Q: Which surface of the target, the enamine deaminase RidA, does this 78-residue minibinder cover? These are the starting sequences.

Target: MTFLHSPVEVDKTDFFMPYTPVIRVSAGADLLFLSGATALPLYHQHPHEHDELDPPEDVRLQTRLVMDNLTRCLEAAGATWAHVVRTDTFVTDMGDQDAIGEVMAPYFQGRFPAGTLLEVSRLVDPRLKLEMSAVAAVPPREGRE

Binder: SEEELDEEDEANKSYIEKFIKAIEKMLDSKKGMKGSQSRMAQGYLEGVIKFFEENPDTELGRELLREARALLERLRRQ

In silico complex, binder last:
């Protein structure tokens, strides 16, 4: 699998850090912009009954649902988590940071994306504990010029 | 170009190698790795293993896969 992105070393350090300060994307890559995903299904009927779309209360389970929703988006575009160069994560309680990070770590396939984690006053549904968007970089499709 | 691909490949391998060595160093220390730090490192190593199982084509990648597996086993035994 060919990658058109790579980390940029900012400082020489041997610390284990769950983020990459700078990622370079090479010319010619296709960029994929993934909409914010939550613990709710990617597609759901509107208007909806509140109890038909109840996200789980457990933040770790909500995080897995978010990551699995984004995985489906990546797969539909022929990408994997190894192509993800940026995530932005929005939480309603920063006390959940460690639990969320622990669930996310195995998805990133050895390379943490660049990104931002912020606490926000609320998400569109007050039961939601996190939302995450992503950007991925993949080789251009064959035959496109 | 071939030069750009070689640079990107080298940077990606160096990144993974650096983090594997950082985890090993912490495990060899008196403090070790505990709690959320240990769980985060386990998740990271699981991701490394998945990456190299899906992209197995270099001697460095095979070496890093062996190291990641060994470190994950050590972390799980704690």

A: Its first two helices lie across the target's N-terminal stretch, a helix and the loop following that helix. All structures and outcomes here are computed, with no experimental confirmation.

Q: Substitutions are always in the binder, and the residues they contact are the target's. Each variant is compared with the parent sequence, the best design so far. Take Ala22 to Thr, Gly47 to Leu and Phe51 to Ile. Ala22 meets Phe15 and Phe16, Gly47 skims Pro106, Gln109 and Gly110, and Phe51 rests against Phe3, Ala82, Gln109 and Arg111. What is the predicted outcome?

A: Greatly impaired binding, with no reliable placement of the binder. Leucine may not fit where glycine sat, though any of the substitutions could contribute.

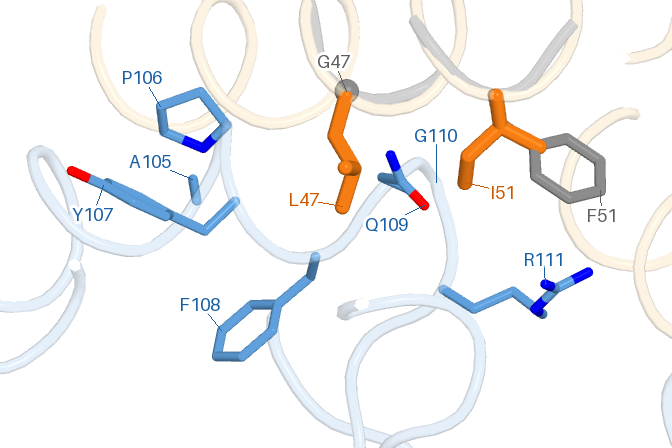
Phe51 to Ile and Gly47 to Leu, overlaid on the parent's pose near the target's Pro106 and Gln109, with old side chains gray, new ones orange and target residues blue. In every panel, a dashed line is a polar contact in that particular model; a bond that most other predictions lack is treated as absent in the text.

Q: How would you categorise Ala11 to Asp, Phe19 to Asn and Phe51 to Tyr? Ala11 grazes Ser6 and Pro7, while Phe19 contacts Phe16, Met17 and Phe112.

A: Affinity-neutral, by prediction. Asp11 meets Ser6, and Asn19 keeps only Phe16. Tyr51 reaches Met1, Phe3 and Gln109, so a similar ring seems acceptable.

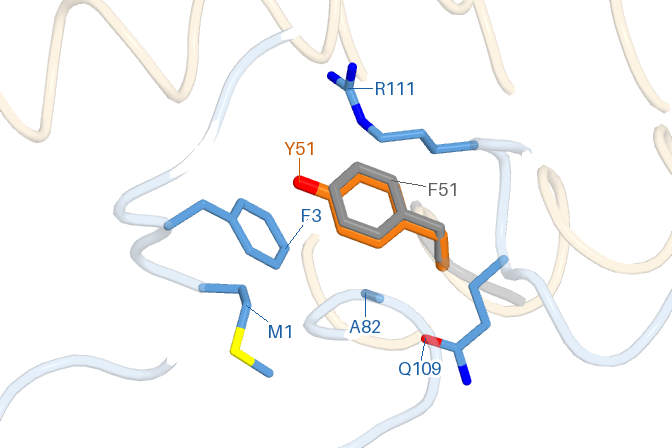
Phe51 to Tyr beside the target's Met1, Phe3 and Gln109.

Q: What effect have Asn12 to Ile, Glu46 to Ile and Lys50 to Tyr? Asn12 hydrogen-bonds to the His5 backbone and touches Arg111, Glu46 brushes Pro106, and Lys50 meets Gln109.

A: Neutral: modelled binding is about the same. Ile12 contacts Phe3 and Arg111, Ile46 meets Pro106, and Tyr50 keeps Gln109. Nonpolar contact may offset the lost hydrogen bond.

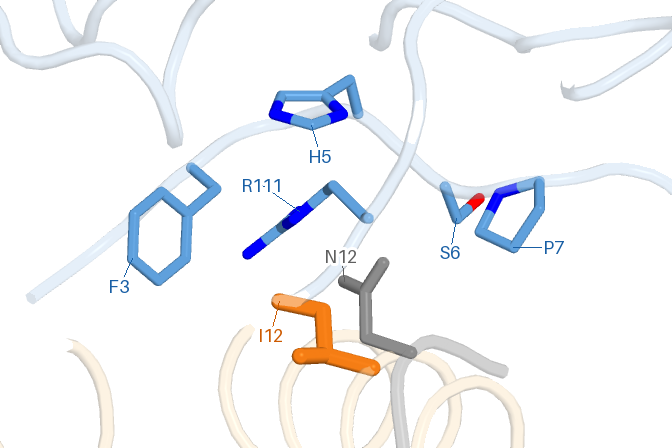
Asn12 to Ile near the target's Phe3, His5 and Arg111.

Q: Where does the variant with Arg39 to Gln, Ala41 to Val and Tyr44 to Arg land? Arg39 forms a salt bridge with Glu102, and Ala41 touches Phe16. Tyr44 lies against Phe16 and Phe112 and hydrogen-bonds to the Gly110 backbone.

A: Below the parent sequence in the predictions. Gln39 loses the salt bridge, Val41 leaves the target, and Arg44 keeps Phe112 but bonds to the Met17 backbone instead. Losing the ring or the charge pair could explain it.

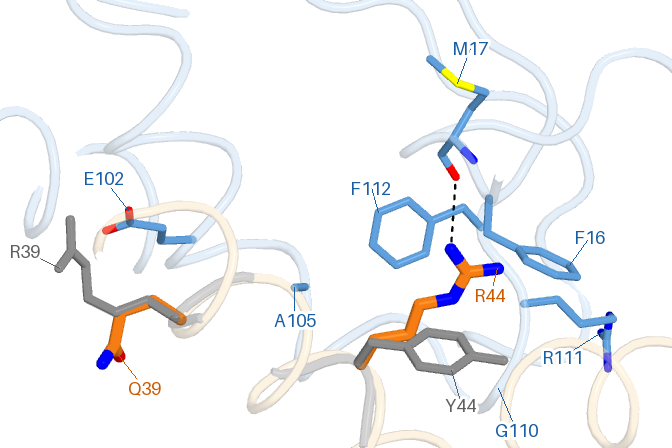
Tyr44 to Arg and Arg39 to Gln near the target's Phe16, Glu102 and Phe112.

Q: Is affinity lower with Phe19 to Leu, Gly47 to Gln and Phe51 to Leu, replacing both interface phenylalanines and the glycine near Pro106?

A: Yes, predicted affinity is far lower. Leu19 keeps only Phe112, Gln47 meets Pro106, and Leu51 makes no lasting contact. Both steep drops so far enlarge position 47 and remove the ring at 51, so these causes cannot be separated.

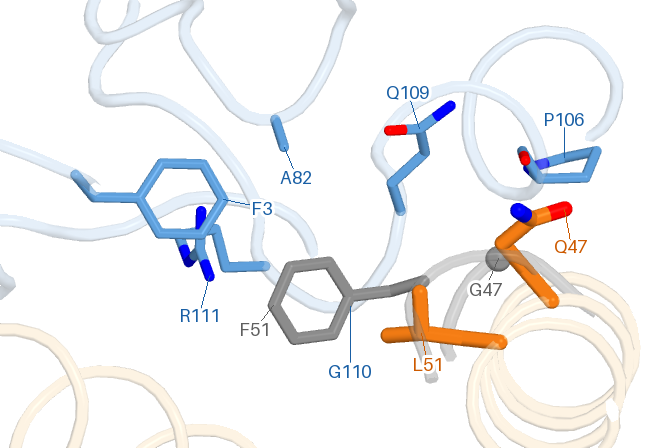
Phe51 to Leu and Gly47 to Gln near the target's Phe3, Pro106 and Gln109.

Q: What follows from Ser36 to Asn, Gly43 to Ser and Glu54 to Ala? Ser36 touches Asp98 and hydrogen-bonds to Glu102. Gly43 skims Ala105 and Pro106, and Glu54 grazes Gln109.

A: Predicted binding is impaired. Asn36 bonds to Asp98, Ser43 bonds to the Glu102 backbone, and Ala54 loses contact. Despite the new bonds, larger residues may fit poorly against this target helix.

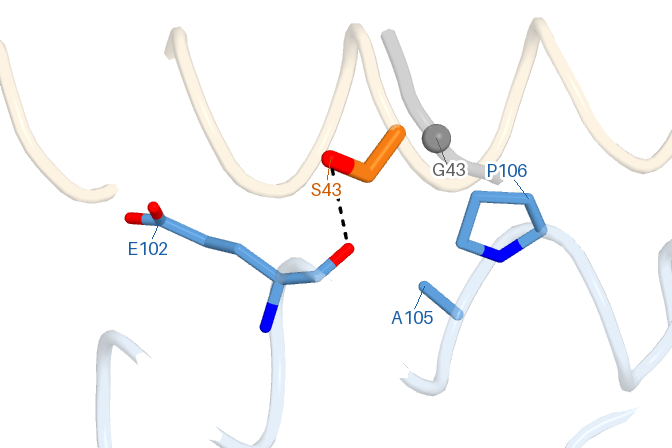
Gly43 to Ser beside the target's Glu102, Ala105 and Pro106.

Q: How do you class Ile16 to Ala, Glu46 to Arg and Phe51 to Arg? Ile16 rests on Gly110, Glu46 near Pro106, and Phe51 in the patch around Phe3.

A: Affinity-reducing, as computed. The binder shifts, Ala16 makes a backbone hydrogen bond with Gly110, Arg46 touches nothing consistently, and Arg51 keeps only Gln109. A charged chain probably replaces the ring poorly.

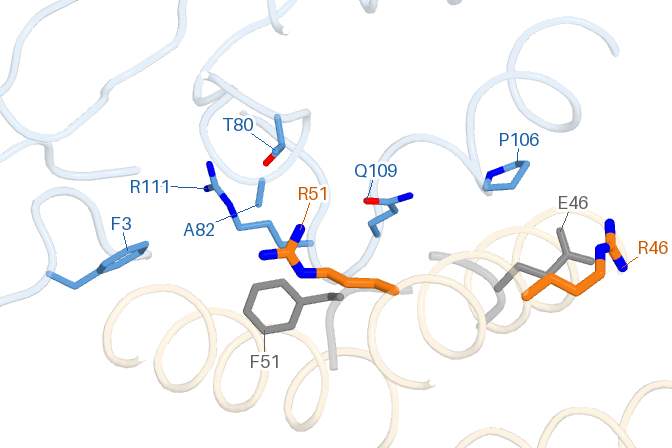
Phe51 to Arg and Glu46 to Arg near the target's Phe3, Pro106 and Gln109.

Q: What is the effect of Glu8 to Leu, Tyr44 to Leu and Asn55 to Ile? Glu8 touches Leu4 and Ser6 and hydrogen-bonds to Ser26, Tyr44 bonds to Gly110, and Asn55 meets Met1.

A: Unfavourable: modelled binding suffers. Leu8 keeps only Leu4, and Ile55 loses Met1. Leu44 retains tyrosine's neighbours but lacks its hydroxyl, so lost hydrogen bonds are a plausible cause.

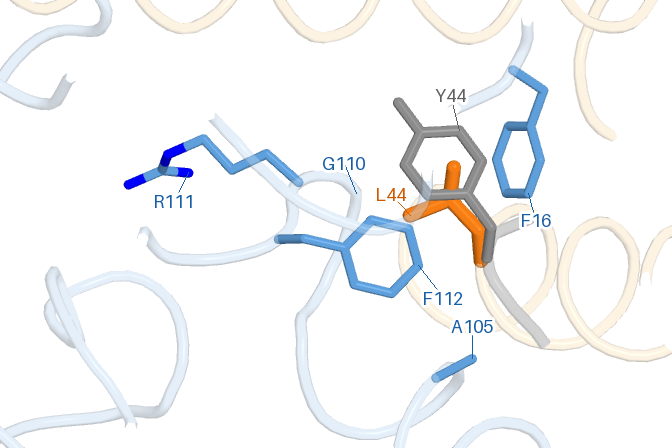
Tyr44 to Leu among the target's Phe16, Gly110 and Phe112.

Q: Where do Asn12 to Arg, Tyr15 to Trp and Phe51 to Trp land? All three old residues touch Arg111. Tyr15 also meets Pro7 and hydrogen-bonds to Thr20 and the Phe112 backbone.

A: Below the parent sequence, by prediction. The pose moves, Arg12 makes only glancing contact, Trp15 loses tyrosine's hydrogen bonds, and Trp51 keeps just Gln109. Together they may be too bulky.

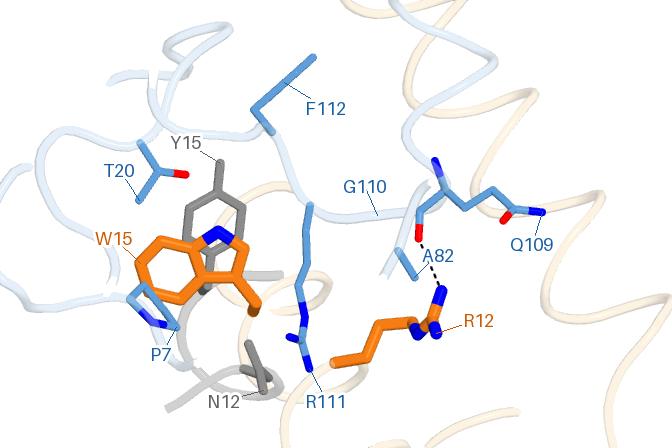
Tyr15 to Trp and Asn12 to Arg near the target's Pro7, Thr20 and Arg111.

Q: Does affinity fall with Asn12 to Glu, Met40 to Gln and Glu54 to Asp? Asn12 bonds to His5, Glu54 grazes Gln109, and Met40 contacts Phe16, Pro18, Gly101 and Glu102.

A: No, predicted affinity stays about level. Glu12 forms a salt bridge with Arg111, perhaps balancing Gln40's loss of Phe16 and Pro18. Asp54 is out of contact.

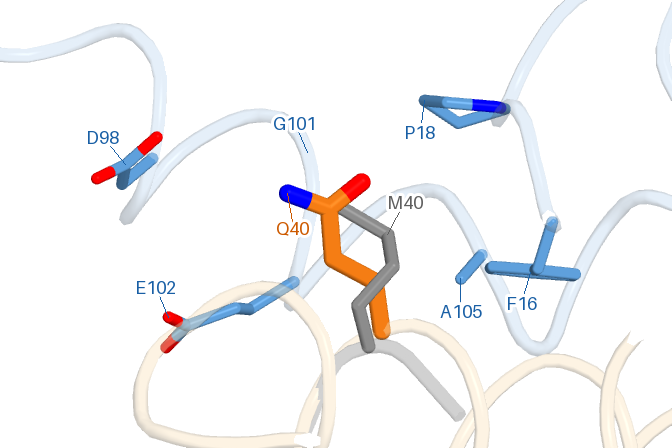
Met40 to Gln near the target's Phe16, Pro18 and Glu102.

Q: What is the outcome of Ile23 to Leu, Met40 to Leu and Pro56 to Asn? Ile23 and Met40 share Phe16, while Pro56 has no regular partner.

A: Predicted binding improves, and this becomes the parent sequence. Both leucines touch Phe16, and Leu40 keeps Pro18. Asn56 stays off the target, but the binder's Asp9 and Asn55 gain hydrogen bonds to the Phe3 and Met1 backbones. Leucine may suit the nonpolar patch, though no substitution is isolated.

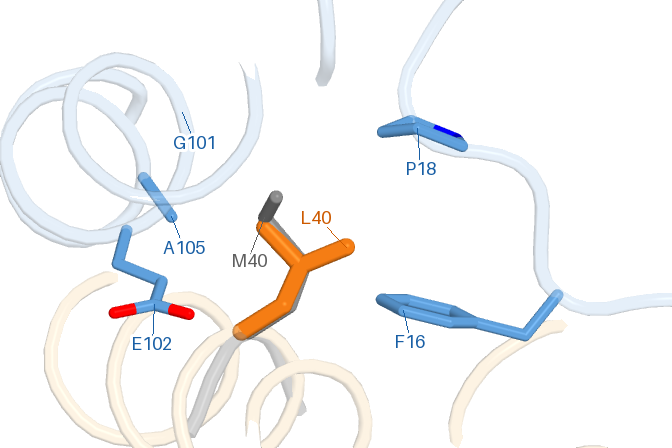
Met40 to Leu beside the target's Phe16 and Pro18.

Q: Which category fits Lys13 to Met, Phe19 to Asn and Leu75 to Ile? Only Phe19 contacts the target, at Phe16, Met17 and Phe112.

A: Affinity-enhancing in the predictions, so all three join the parent sequence. Asn19 keeps only Phe16, and the others remain off the interface. The contacts do not explain the gain, and Asn19 appeared earlier in a neutral variant.

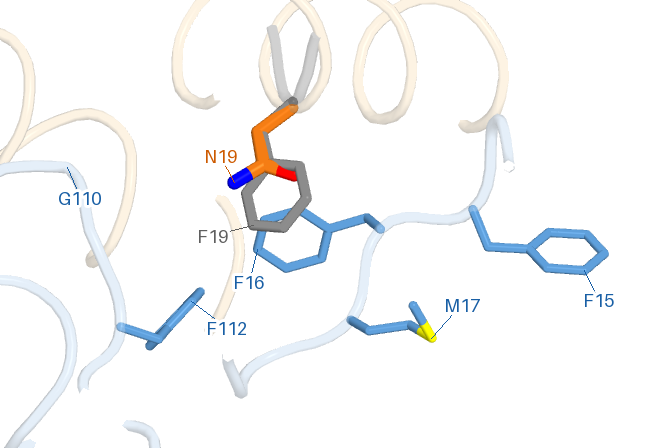
Phe19 to Asn near the target's Phe16, Met17 and Phe112.

Q: What effect have Lys18 to Arg, Lys30 to Pro and Glu63 to Lys? Lys18 forms a salt bridge with Glu9, and the others have no target partner.

A: Neutral: computed binding is essentially unaltered. Arg18 only brushes Glu9, suggesting that this bridge is dispensable.

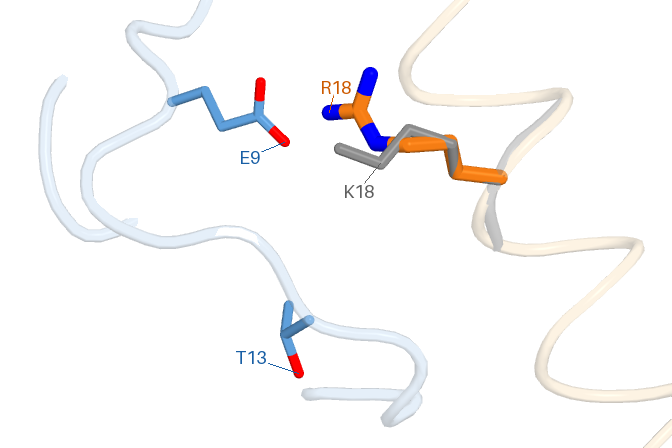
Lys18 to Arg near the target's Glu9 and Thr13.

Q: Where do Glu7 to Pro, Asn12 to Phe and Lys18 to Arg land? Glu7 is off the interface, Asn12 now bonds to His5 and Arg111, and Lys18 pairs with Glu9.

A: On par, by prediction. Arg18 again loosens from Glu9. Phe12 spreads over His5, Ser6, Pro7 and Arg111, apparently trading hydrogen bonds for packing.

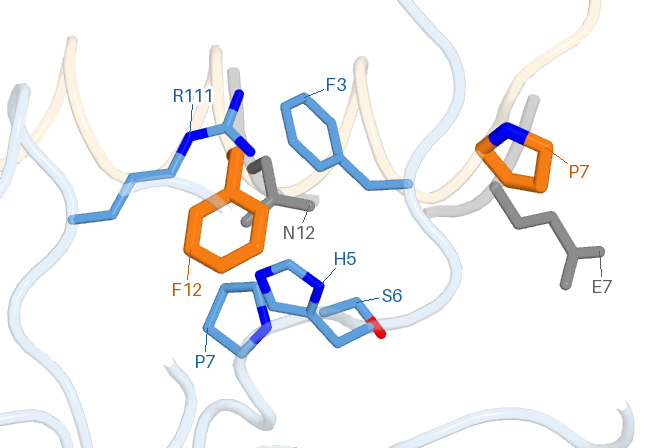
Asn12 to Phe and Glu7 to Pro near the target's His5, Pro7 and Arg111.

Q: Is affinity lower with Glu3 to Phe, Asp6 to Glu and Lys25 to Met? The first two skim Thr2, and Lys25 forms a salt bridge with Asp14.

A: No, expected affinity is much the same. The first two lose contact, while Met25 still touches Asp14, so the charge pair probably adds little.

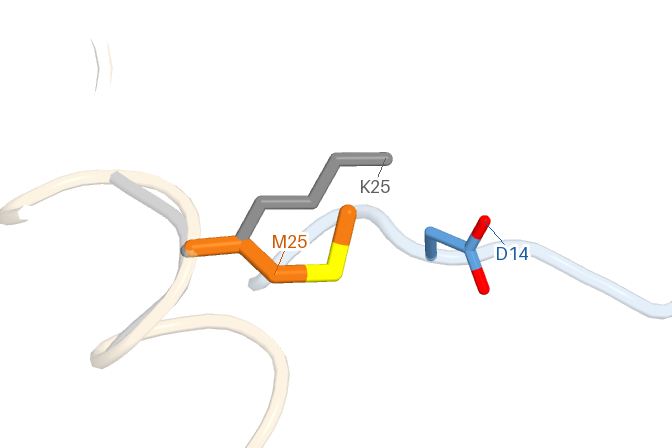
Lys25 to Met beside the target's Asp14.

Q: What comes of Leu23 to Ile, Ser36 to Asp and Tyr44 to Ser? Leu23 touches Phe16, Ser36 bonds to Glu102, and Tyr44 bonds to Gly110.

A: Predicted binding is greatly impaired. Ile23 keeps Phe16, but Asp36 brings negative charge near Asp98 and Glu102. Ser44 loses Gly110, as does the binder's Ile16. Repulsion and the missing tyrosine may both contribute.

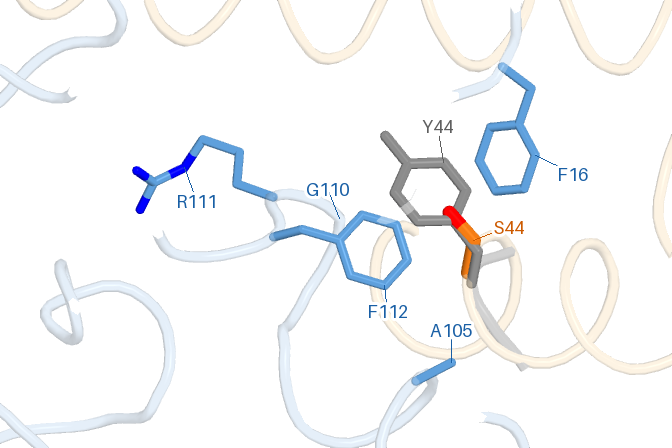
Tyr44 to Ser among the target's Phe16, Gly110 and Phe112.

Q: How would you categorise Glu8 to His, Tyr15 to His and Asn19 to Met? Glu8 bonds to Ser26, Tyr15 to Thr20 and Phe112, and Asn19 touches Phe16.

A: Affinity-neutral, as modelled. His15 keeps only Pro7, but His8 hydrogen-bonds to Leu4, Ser6 and Ser26, and Met19 reaches Phe112. Gains and losses may cancel.

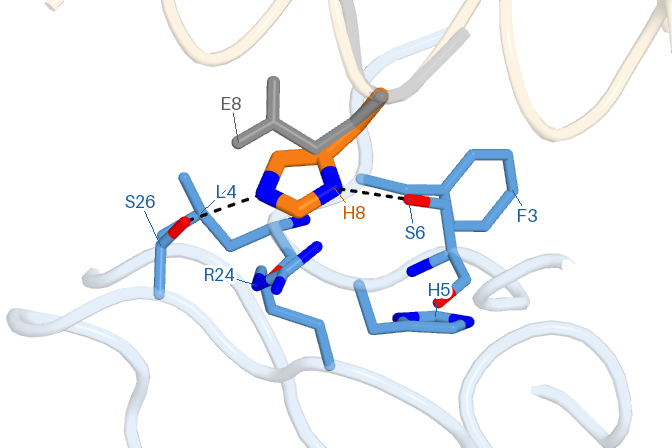
Glu8 to His near the target's Leu4, Ser6 and Ser26.

Q: Which design comes out best?

A: The one carrying Lys13 to Met, Phe19 to Asn, Ile23 to Leu, Met40 to Leu, Pro56 to Asn and Leu75 to Ile. Its interface is confidently predicted, and its computed binding surpasses the start.

Final binder: SEEELDEEDEANMSYIEKNIKALEKMLDSKKGMKGSQSRLAQGYLEGVIKFFEENNDTELGRELLREARALLERIRRQ

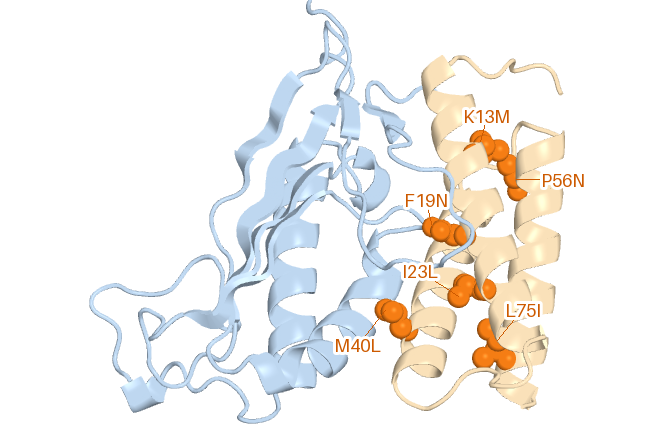
The final complex, with the target pale blue, the binder pale orange and side chains that differ from the start as orange spheres.

Q: What does this target want from a binder?

A: Substitutions come in groups, so individual roles are inferred. The predictions favour tyrosine at binder position 44, spanning the target's Phe16 and Phe112 and bonding to Gly110, and phenylalanine or tyrosine at 51, beside the target's Phe3. They favour leucines at 23 and 40 against Phe16. Facing the target's helix, they favour serine at 36, arginine at 39 and glycines at 43 and 47.

Binder positions 8 and 15 supply hydrogen bonds, although paired histidines are tolerated there, and 12, 18, 19 and 25 allow some variety. The predictions argue against negative charge near the target's Asp98 and Glu102, larger residues at the two glycines, combined bulk at 12, 15 and 51, and loss of the ring at 44 or 51.